The target is a universal stress protein from Gammaproteobacteria.

Target sequence: MSYKHILVAVDLSKSSEKVISRAVLLAKDTNAKVSLIFVDVDNVSNIGLVNLEIDSLPSIEEREKTLQQDLQALAVKADYPIENAIIVMGNFNRRVNAAVEKIGADLLVCGHHHDFWSRLLSATRKILNSTTTDLLIIYLDS

Starting binder sequence: MKLRVKAVNVEDEAYIRAGDPREIIFIGKTERVKEVVKRLFNGKAKIRVLKETKNELELEVEV

A model of the two together, with the target as the first chain:
């Protein structure tokens, strides 16, 4: 049985391209849909708005624009149609589960970083609520 | 390059985190693991089974 819709959680680091590439390999022979999600867990919105006149602190609008450009660049480089490119703010587990349910993903693919790995798995063994969605975590740094 | 892949049956809700940073962790039906590994490496992977129980599959993958 093959996957039909693969969701890739990216952190916009250099390794994001590799994680997306691996998900695309799983998708190509079956024409699975591939979607990307970035969850911005940084809640510095108050700092950005208050300090609009400070050269070193970007506004919330500037941050969102930068994140959109980075995610779009990753989507273009995927060499495969990206169905959805999703940016959300908030709790990683909650936002990823909402996206999985909304798009009907049957596979979630995540990259492994020391920091990302801690966030993804430190709090709970129930990252995904659905029993029909598999989880693949890849560490590709050799 | 050798990788270790651990697959754990999600239905048990038991989860054991792999500690080796060069590992691939799969949470889902263990029957899918060999297929996933083959596709991830374009069919180039040599797969050796290190452990296989009802709820756990551990592979050594040479690419």
């Amino acid at each position: 049985m093959s996957y039909k819709h693969i969701l890739v959680a990216v952190d916009l680091s250099k390794s994001s391209e590799k994680v997306i590439s691996r998900a695309v390999l799983l998708a190509k022979d079956t024409n699975a849909k591939v979607s990307l999600i970035f969850v911005d867990v940084d809640n510095v919105s108050n700092i950005g708005l208050v300090n609009l006149e400070i050269d070193s602190l970007p506004s919330i609008e500037e941050r969102e624009k930068t994140l959109q450009q980075d995610l779009q660049a990753l989507a273009v480089k995927a060499d495969y149609p990206i169905e959805n490119a999703i940016i959300v703010m908030g709790n990683f587990n909650r936002r990823v589960n909402a996206a999985v349910e909304k798009i009907g993903a049957d596979l979630l693919v995540c990259g492994h970083h020391h920091d990302f790995w801690s966030r993804l798995l430190s709090a709970t063994r129930k990252i995904l609520n659905s029993t029909t969605t598999d989880l693949l975590i890849i560490y590709l740094d050799s | 390059m050798k990788l270790r892949v651990k697959a754990v049956n999600v239905e048990d809700e038991a989860y054991i985190r792999a500690g080796d940073p060069r590992e691939i962790i799969f949470i889902g039906k263990t029957e899918r693991v060999k297929e996933v590994v083959k596709r991830l490496f374009n069919g180039k992977a040599k797969i050796r089974v290190l452990k296989e129980t009802k709820n756990e599959l551990e592979l050594e993958v040479e690419v």

All structures and binding effects described here are model predictions, and experiments might show something different.

In the first step, scoring R32L suggests poorer binding to the target than the starting design, which serves as the initial baseline. Arg32, in the binder's helix, lies against target Tyr3 and forms a salt bridge with target Asp134. Leucine keeps some hydrophobic bulk but cannot pair with a carboxylate, and the variant has no reliably predicted placement on the target. The lost charge pair is a plausible cause.

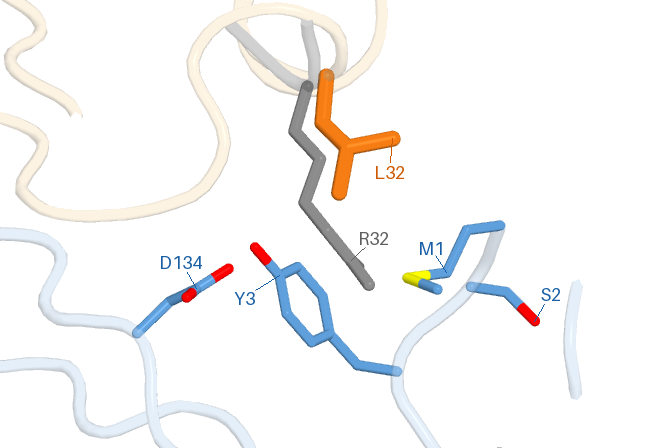
R32L beside target Met1, Tyr3 and Asp134, with the old side chain in gray, the new one in orange and target residues in blue. These views use one predicted model apiece and draw its polar contacts as dashes; some don't hold up in repeat predictions, and the text doesn't count them.

The modeled complex suggests that M1Q+R17Q+E35D+L40S loosens binding relative to the baseline. Of the four original binder residues, helical Leu40 does the most, resting against target Arg22, Leu26 and Leu136 while its backbone hydrogen-bonds to that arginine. Met1 has no consistent contact, and Arg17 and Glu35 only graze the target. The variant cannot be docked with confidence. A small, polar serine seems ill suited to the leucine patch, although its effect is not isolated.

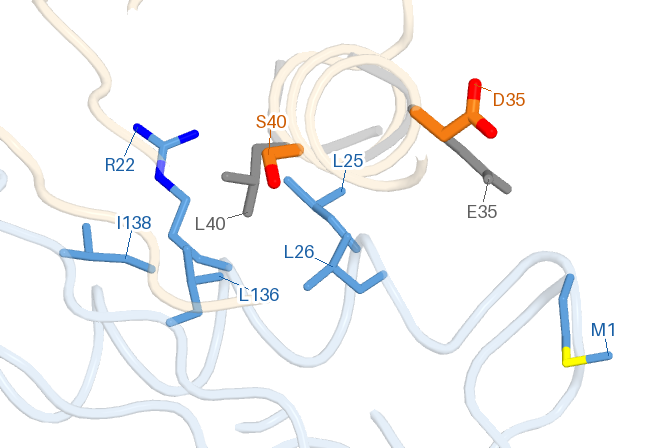
L40S and E35D, overlaid on the baseline pose, near target Met1, Arg22, Leu26 and Leu136.

Incorporating R17L+P21A+E35M+L40M is also predicted to reduce affinity. Methionine keeps binder position 40 hydrophobic but trades a branched side chain for a flexible one, while alanine removes the loop proline ring that meets target Tyr139. The binding mode again becomes uncertain, and no single substitution can be held responsible.

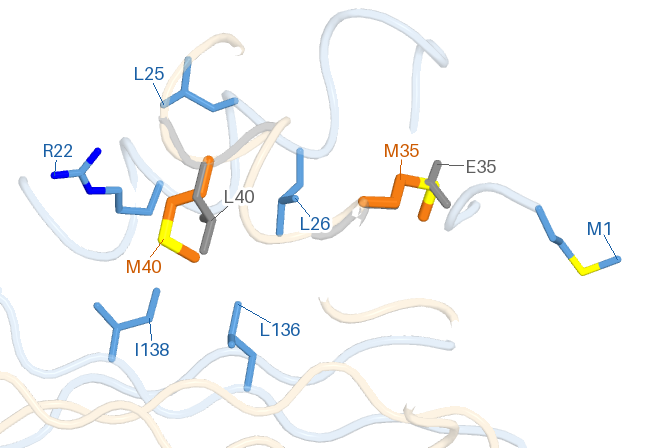
L40M and E35M, overlaid on the baseline pose, near target Met1, Arg22, Leu26 and Leu136.

For the V36Y variant, binding probably deteriorates. Binder Val36 sits in the helix, lightly touching target Tyr3, Leu26 and Leu136. Such slight contact might seem to invite a larger residue, yet tyrosine leaves the complex without a dependable pose. The space may be too confined for an aromatic ring.

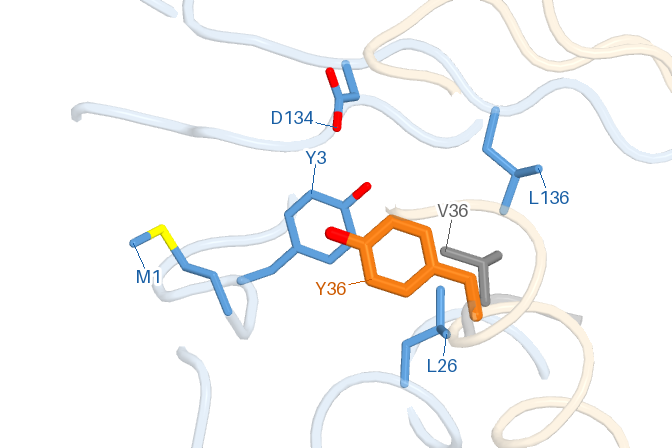
V36Y, overlaid on the baseline pose, among target Tyr3, Leu26 and Leu136.

With P21T, the binder is expected to bind the target less readily. Pro21 both restrains a binder loop and offers a nonpolar face to target Tyr139. Threonine is more flexible and more polar, and either change could explain why the model no longer settles on an arrangement.

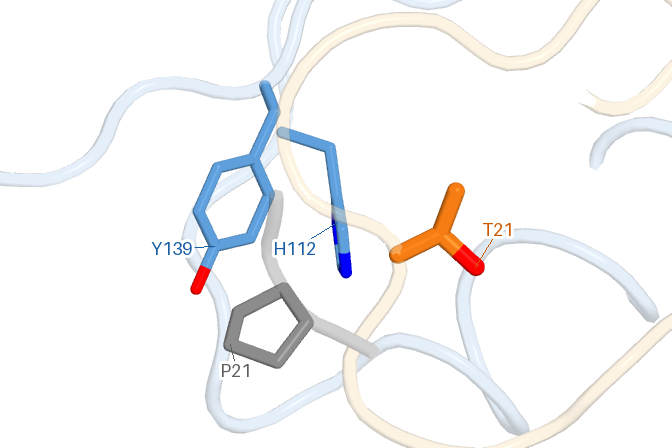
P21T beside target His112 and Tyr139.

The predicted interaction between the target and the R17P variant benefits greatly. Proline only brushes target Leu121, just as arginine did, but the neighboring binder Ile16 gains contact with target Ile127. The advantage therefore appears indirect, perhaps arising because proline holds this loop in a shape that presents the isoleucine to the target. R17P is carried forward in the new baseline.

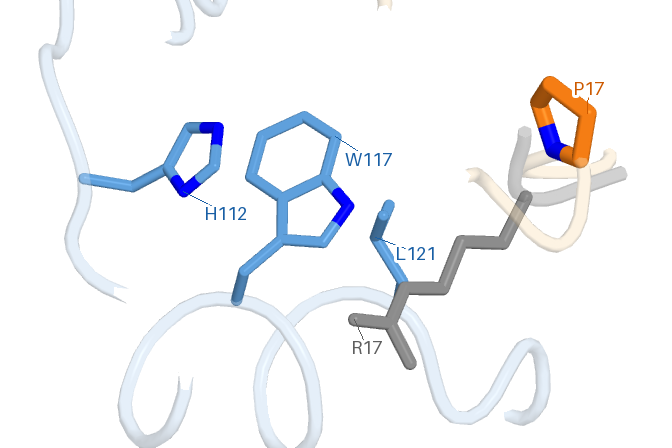
R17P near target His112, Trp117 and Leu121.

Scoring R32E against this baseline suggests far poorer binding. Binder Arg32 now leans on target Met1 and retains its salt bridge to Asp134. Glutamate would put a negative charge next to that aspartate, and no trustworthy pose emerges. Since both a neutral and an acidic replacement fare worse, the position seems to need its positive charge.

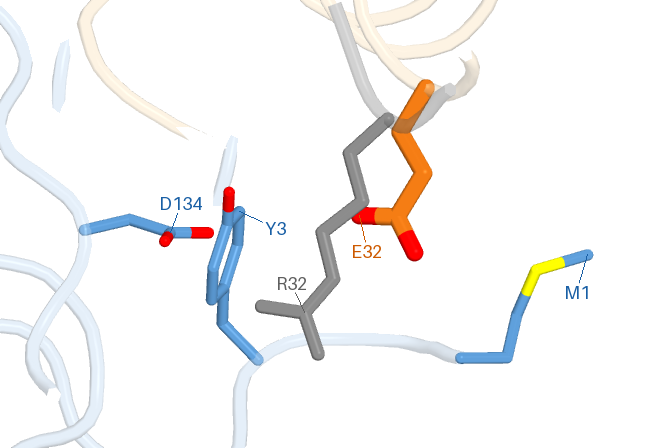
R32E near target Met1, Tyr3 and Asp134.

According to the model, F26V loosens binding substantially. Phe26 projects from the binder's second strand, which pairs with a strand of the target, and covers target Asp134 and Leu136. The valine variant cannot be placed with any certainty. Although valine suits a strand, it is probably too short to cover the same surface.

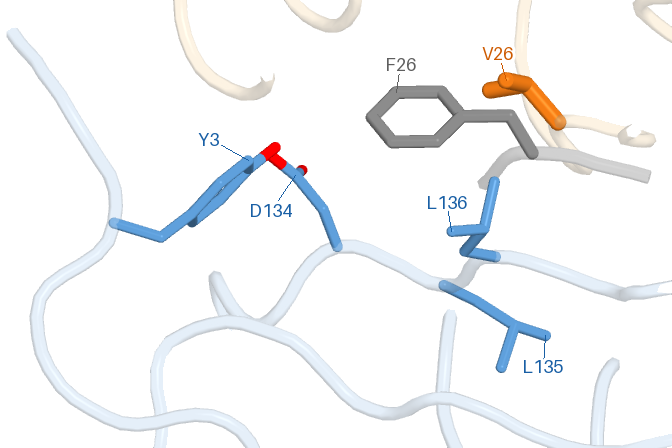
F26V facing target Tyr3, Asp134, Leu135 and Leu136.

Incorporating I25Y is expected to boost affinity. Ile25, on the same binder strand, forms a backbone hydrogen bond with target Ile137 and touches its side chain. Tyrosine preserves both interactions and also reaches target Tyr139. Elsewhere, the backbone of binder Pro17 gains a hydrogen bond to Tyr139, and binder Pro21 meets target Asp141. The larger ring plausibly extends the interface along the strand, and I25Y joins the baseline.

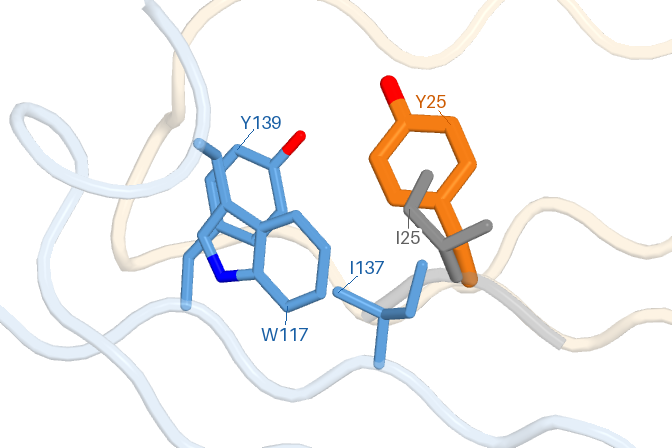
I25Y alongside target Trp117, Ile137 and Tyr139.

For the E11P+Y25D+K29Q+F41W variant, binding probably weakens. In a binder loop, Glu11 touches target Lys126 and Ile127 and hydrogen-bonds to the backbone of Ile127 and Leu128, all of which proline gives up. Asp25 maintains the strand pairing but no longer reaches target Tyr139, and the Pro17 and Pro21 contacts gained in the previous step disappear. Gln29 and Trp41 contact much the same surface as their predecessors. Positions 11 and 25 are thus the likelier sources of the decline, though they cannot be separated.

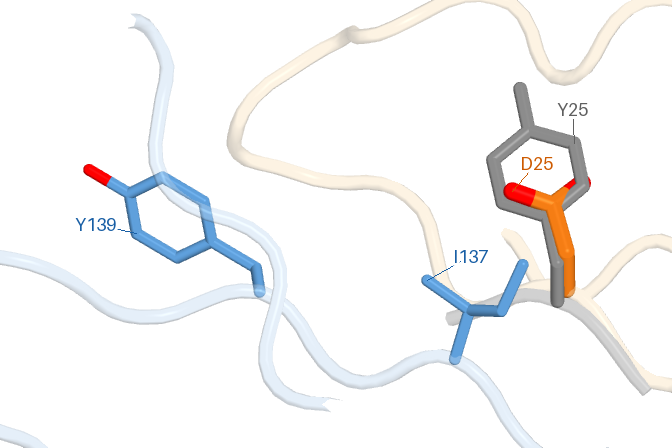
Y25D beside target Ile137 and Tyr139.

Carrying V8A+V10R+G19P+D20R, the binder is predicted to bind the target more readily. In the loop, Arg10 hydrogen-bonds to the backbone of target Leu128, Ser130 and Thr133, where valine made no lasting contact. Pro19 settles against target Trp117 and Tyr139, replacing a glycine that only skimmed the surface. Ala8 stays out of the interface, and Arg20 remains marginal to it.

Other binder residues shift as well: Leu3 reaches target Leu140, Pro21 rests on target Tyr139, and Arg22 pairs its backbone with that tyrosine, while the Pro17 hydrogen bond and Ile16's contact with target Leu121 are lost. The gain belongs to the set as a whole, and all four substitutions enter the baseline.

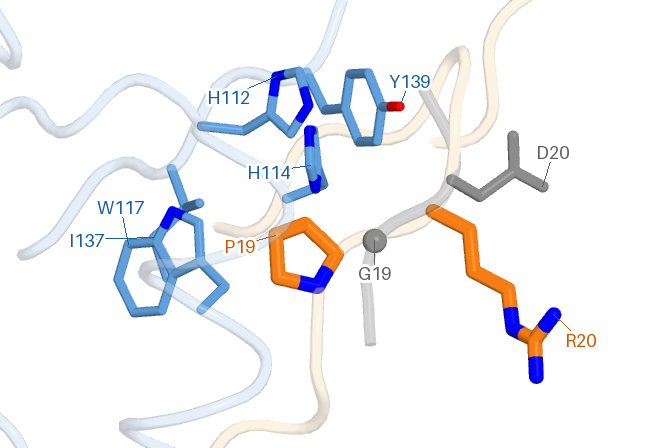
G19P and D20R near target His114, Trp117 and Tyr139.

The computed interaction between the target and the R22G variant is essentially unaffected. Binder Arg22, in the second strand, engages target Tyr139 through a hydrogen bond between backbones, which glycine forms too. The side chain appears dispensable, but with nothing gained the baseline keeps arginine.

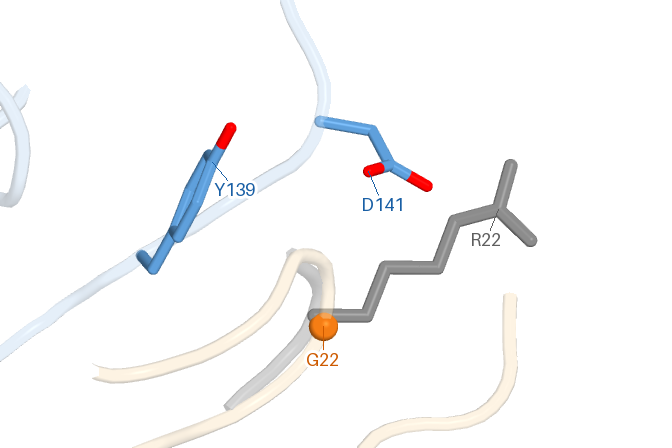
R22G near target Tyr139 and Asp141.

Scoring P19D+R22K+L40V+F41Q suggests much poorer binding. Asp19 abandons the two target aromatics that proline touched, and binder Lys22 loses the backbone pairing with Tyr139. In the helix, Val40 still meets target Arg22 and Leu26, but forfeits Leu136 and the hydrogen bond to the arginine. Phe41 had lain against target Arg22 and Leu140, whereas glutamine only grazes the former. New contacts from binder Pro17 and Val36 evidently do not compensate. Because even glycine is tolerated at binder position 22, the loss of nonpolar surface at the other three sites is the more likely explanation.

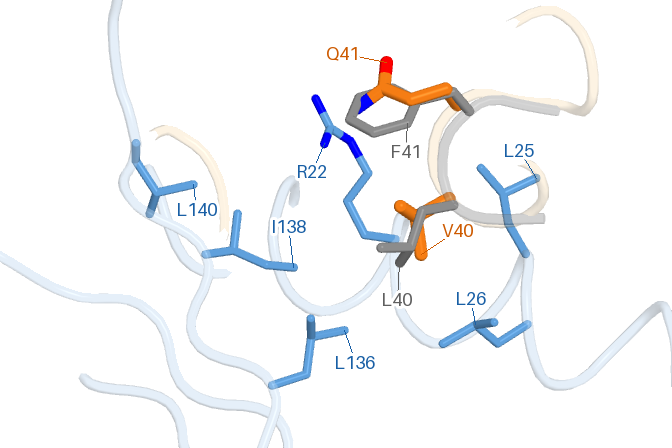
L40V and F41Q near target Arg22, Leu26, Leu136 and Leu140.

The modeled complex suggests that F26V, applied to the present baseline, loosens binding sharply. This time a pose is available, and it shows valine making only glancing contact with target Leu135 and Leu136 in place of the ring's coverage of Asp134 and Leu136. The binder helix also suffers, as Glu35 and Arg39 release target Met1 and Val36 leaves Leu136. Phe26 may therefore help seat the helix as well as supplying contacts of its own.

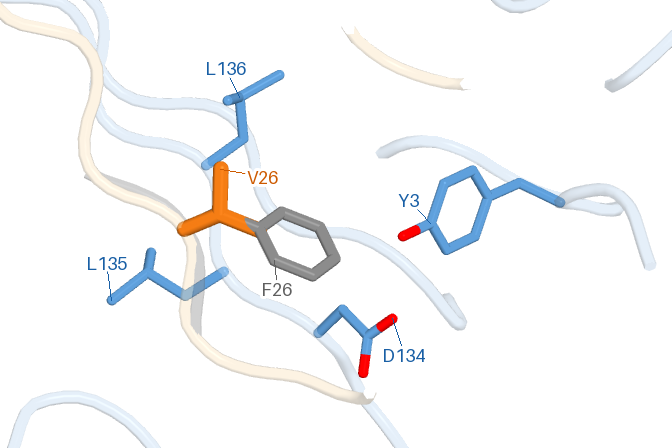
F26V in the updated baseline, facing target Asp134, Leu135 and Leu136.

Incorporating Y15K+I16A+R39H+F41L is predicted to reduce affinity markedly. Binder position 15 has no persistent contact in either form, but shortening Ile16 to alanine removes the loop's hold on target Ile127 and Ile137. His39 stays against target Leu26 and exchanges arginine's hydrogen bond to the Met1 backbone for one to Asp29. Leu41 misses target Leu140 and scarcely meets target Arg22. The backbone pairing with target Tyr139 is lost too. Trimming two hydrophobic side chains probably outweighs the few new contacts, though the individual costs are unknown.

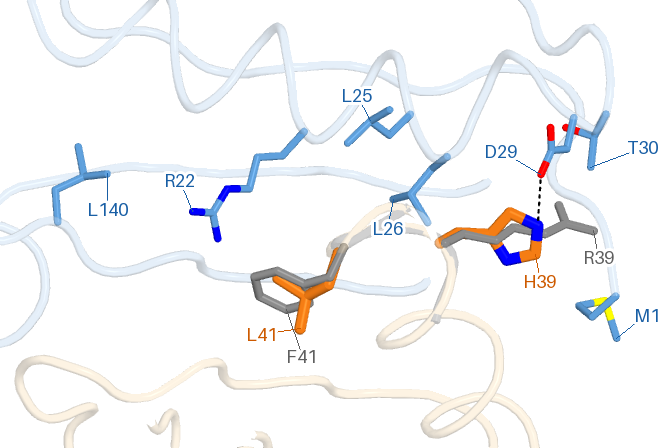
R39H and F41L near target Met1, Arg22, Leu26, Asp29 and Leu140.

For the R10T variant, binding probably persists about unchanged. Threonine loses all of the hydrogen bonds that binder Arg10 makes to target Leu128, Ser130 and Thr133, so the contacts do not account for the result. Such bonds may do little more than replace those to water. This also suggests that the earlier four-substitution gain does not depend on them. The baseline retains Arg10.

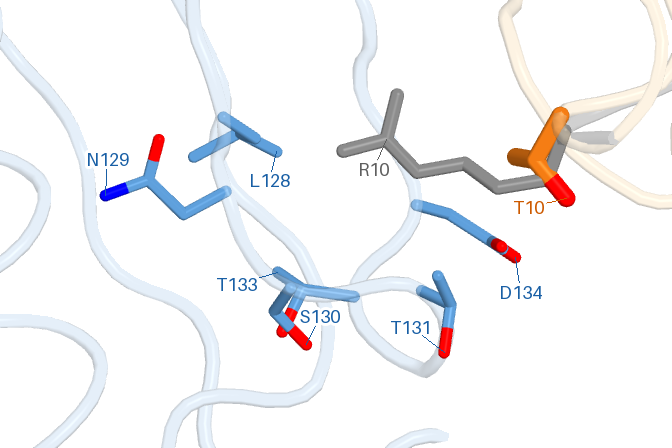
R10T near target Leu128, Ser130 and Thr133.

With F41S, the binder is expected to bind the target far less readily. Serine makes no stable contact where the phenyl ring lay against target Arg22 and Leu140. Binder Leu3 also loses Leu140, and binder Arg22 loses its backbone bond to target Tyr139, as happened in the variants containing Gln41 or Leu41. This substitution isolates position 41, and implies that its ring supports a whole corner of the interface.

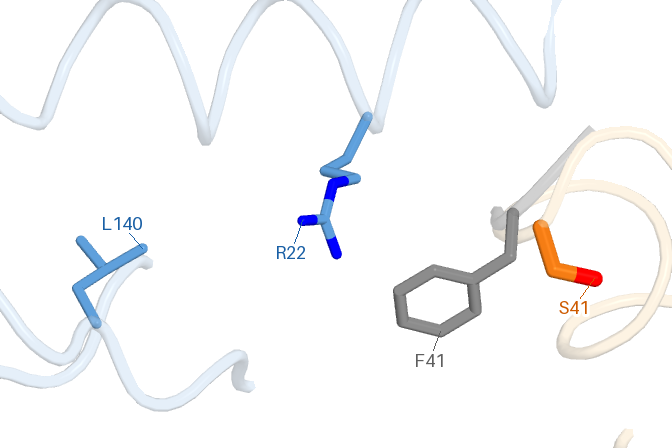
F41S beside target Arg22 and Leu140.

The modeled interaction between the target and the L57I variant is largely unaffected. Position 57 lies in the binder's fourth strand, and neither residue engages the target. The hydrogen bond from binder Arg39 to the target Met1 backbone disappears without evident cost, and the baseline stands.

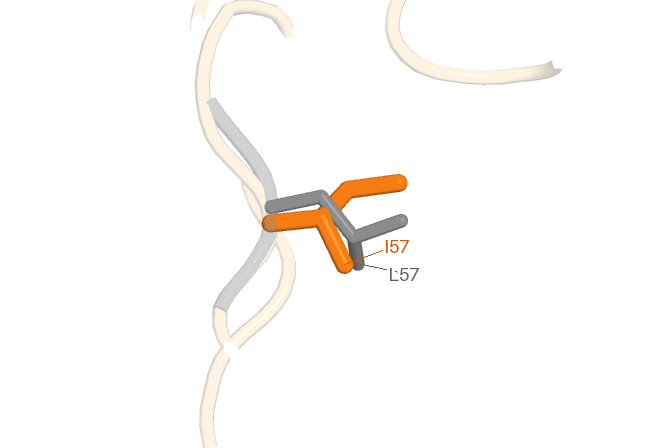
L57I, with no target residue close enough to be drawn.

The best design overall is the starting binder with R17P, I25Y and V8A+V10R+G19P+D20R. It is predicted to bind far better than the start, through a confidently modeled interface.

Final binder sequence: MKLRVKAANREDEAYIPAPRPREIYFIGKTERVKEVVKRLFNGKAKIRVLKETKNELELEVEV

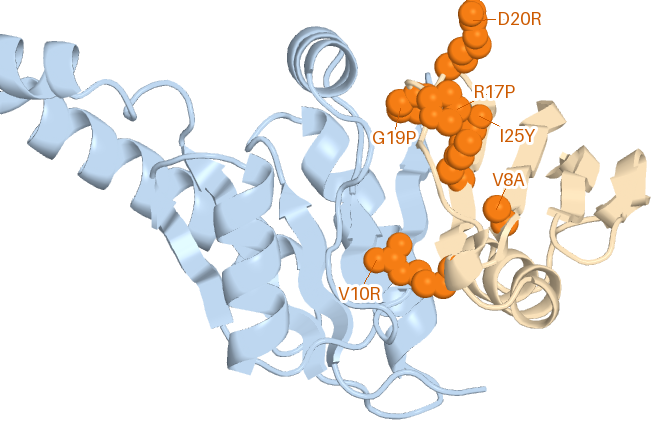
The final complex, with the target in pale blue, the binder in pale orange and side chains that differ from the start as orange spheres.

For this target, the predictions favor a binder that pairs a strand, here residues 22 to 27, with the backbone of target Leu135, Ile137 and Tyr139, and surrounds that pairing with well-fitted nonpolar side chains. The clearest requirements are a large aromatic at binder position 26 over target Asp134 and Leu136, another at 41 against target Arg22 and Leu140, and a positive charge at 32 for Asp134. Tyrosine is preferred to isoleucine at 25. In the preceding binder loop, proline is favored at 17 and 21, while support for Pro19, Ile16 and the helical Leu40 comes only from their contacts and from combined substitutions.

The predictions disfavor shrinking the aromatic anchors, neutralizing or reversing the charge at 32, and replacing the compact Val36 with a bulky ring. Binder positions 10, 22 and 57 tolerate the single substitutions tried, and the result at position 10 cautions against valuing a side chain by its hydrogen bonds alone.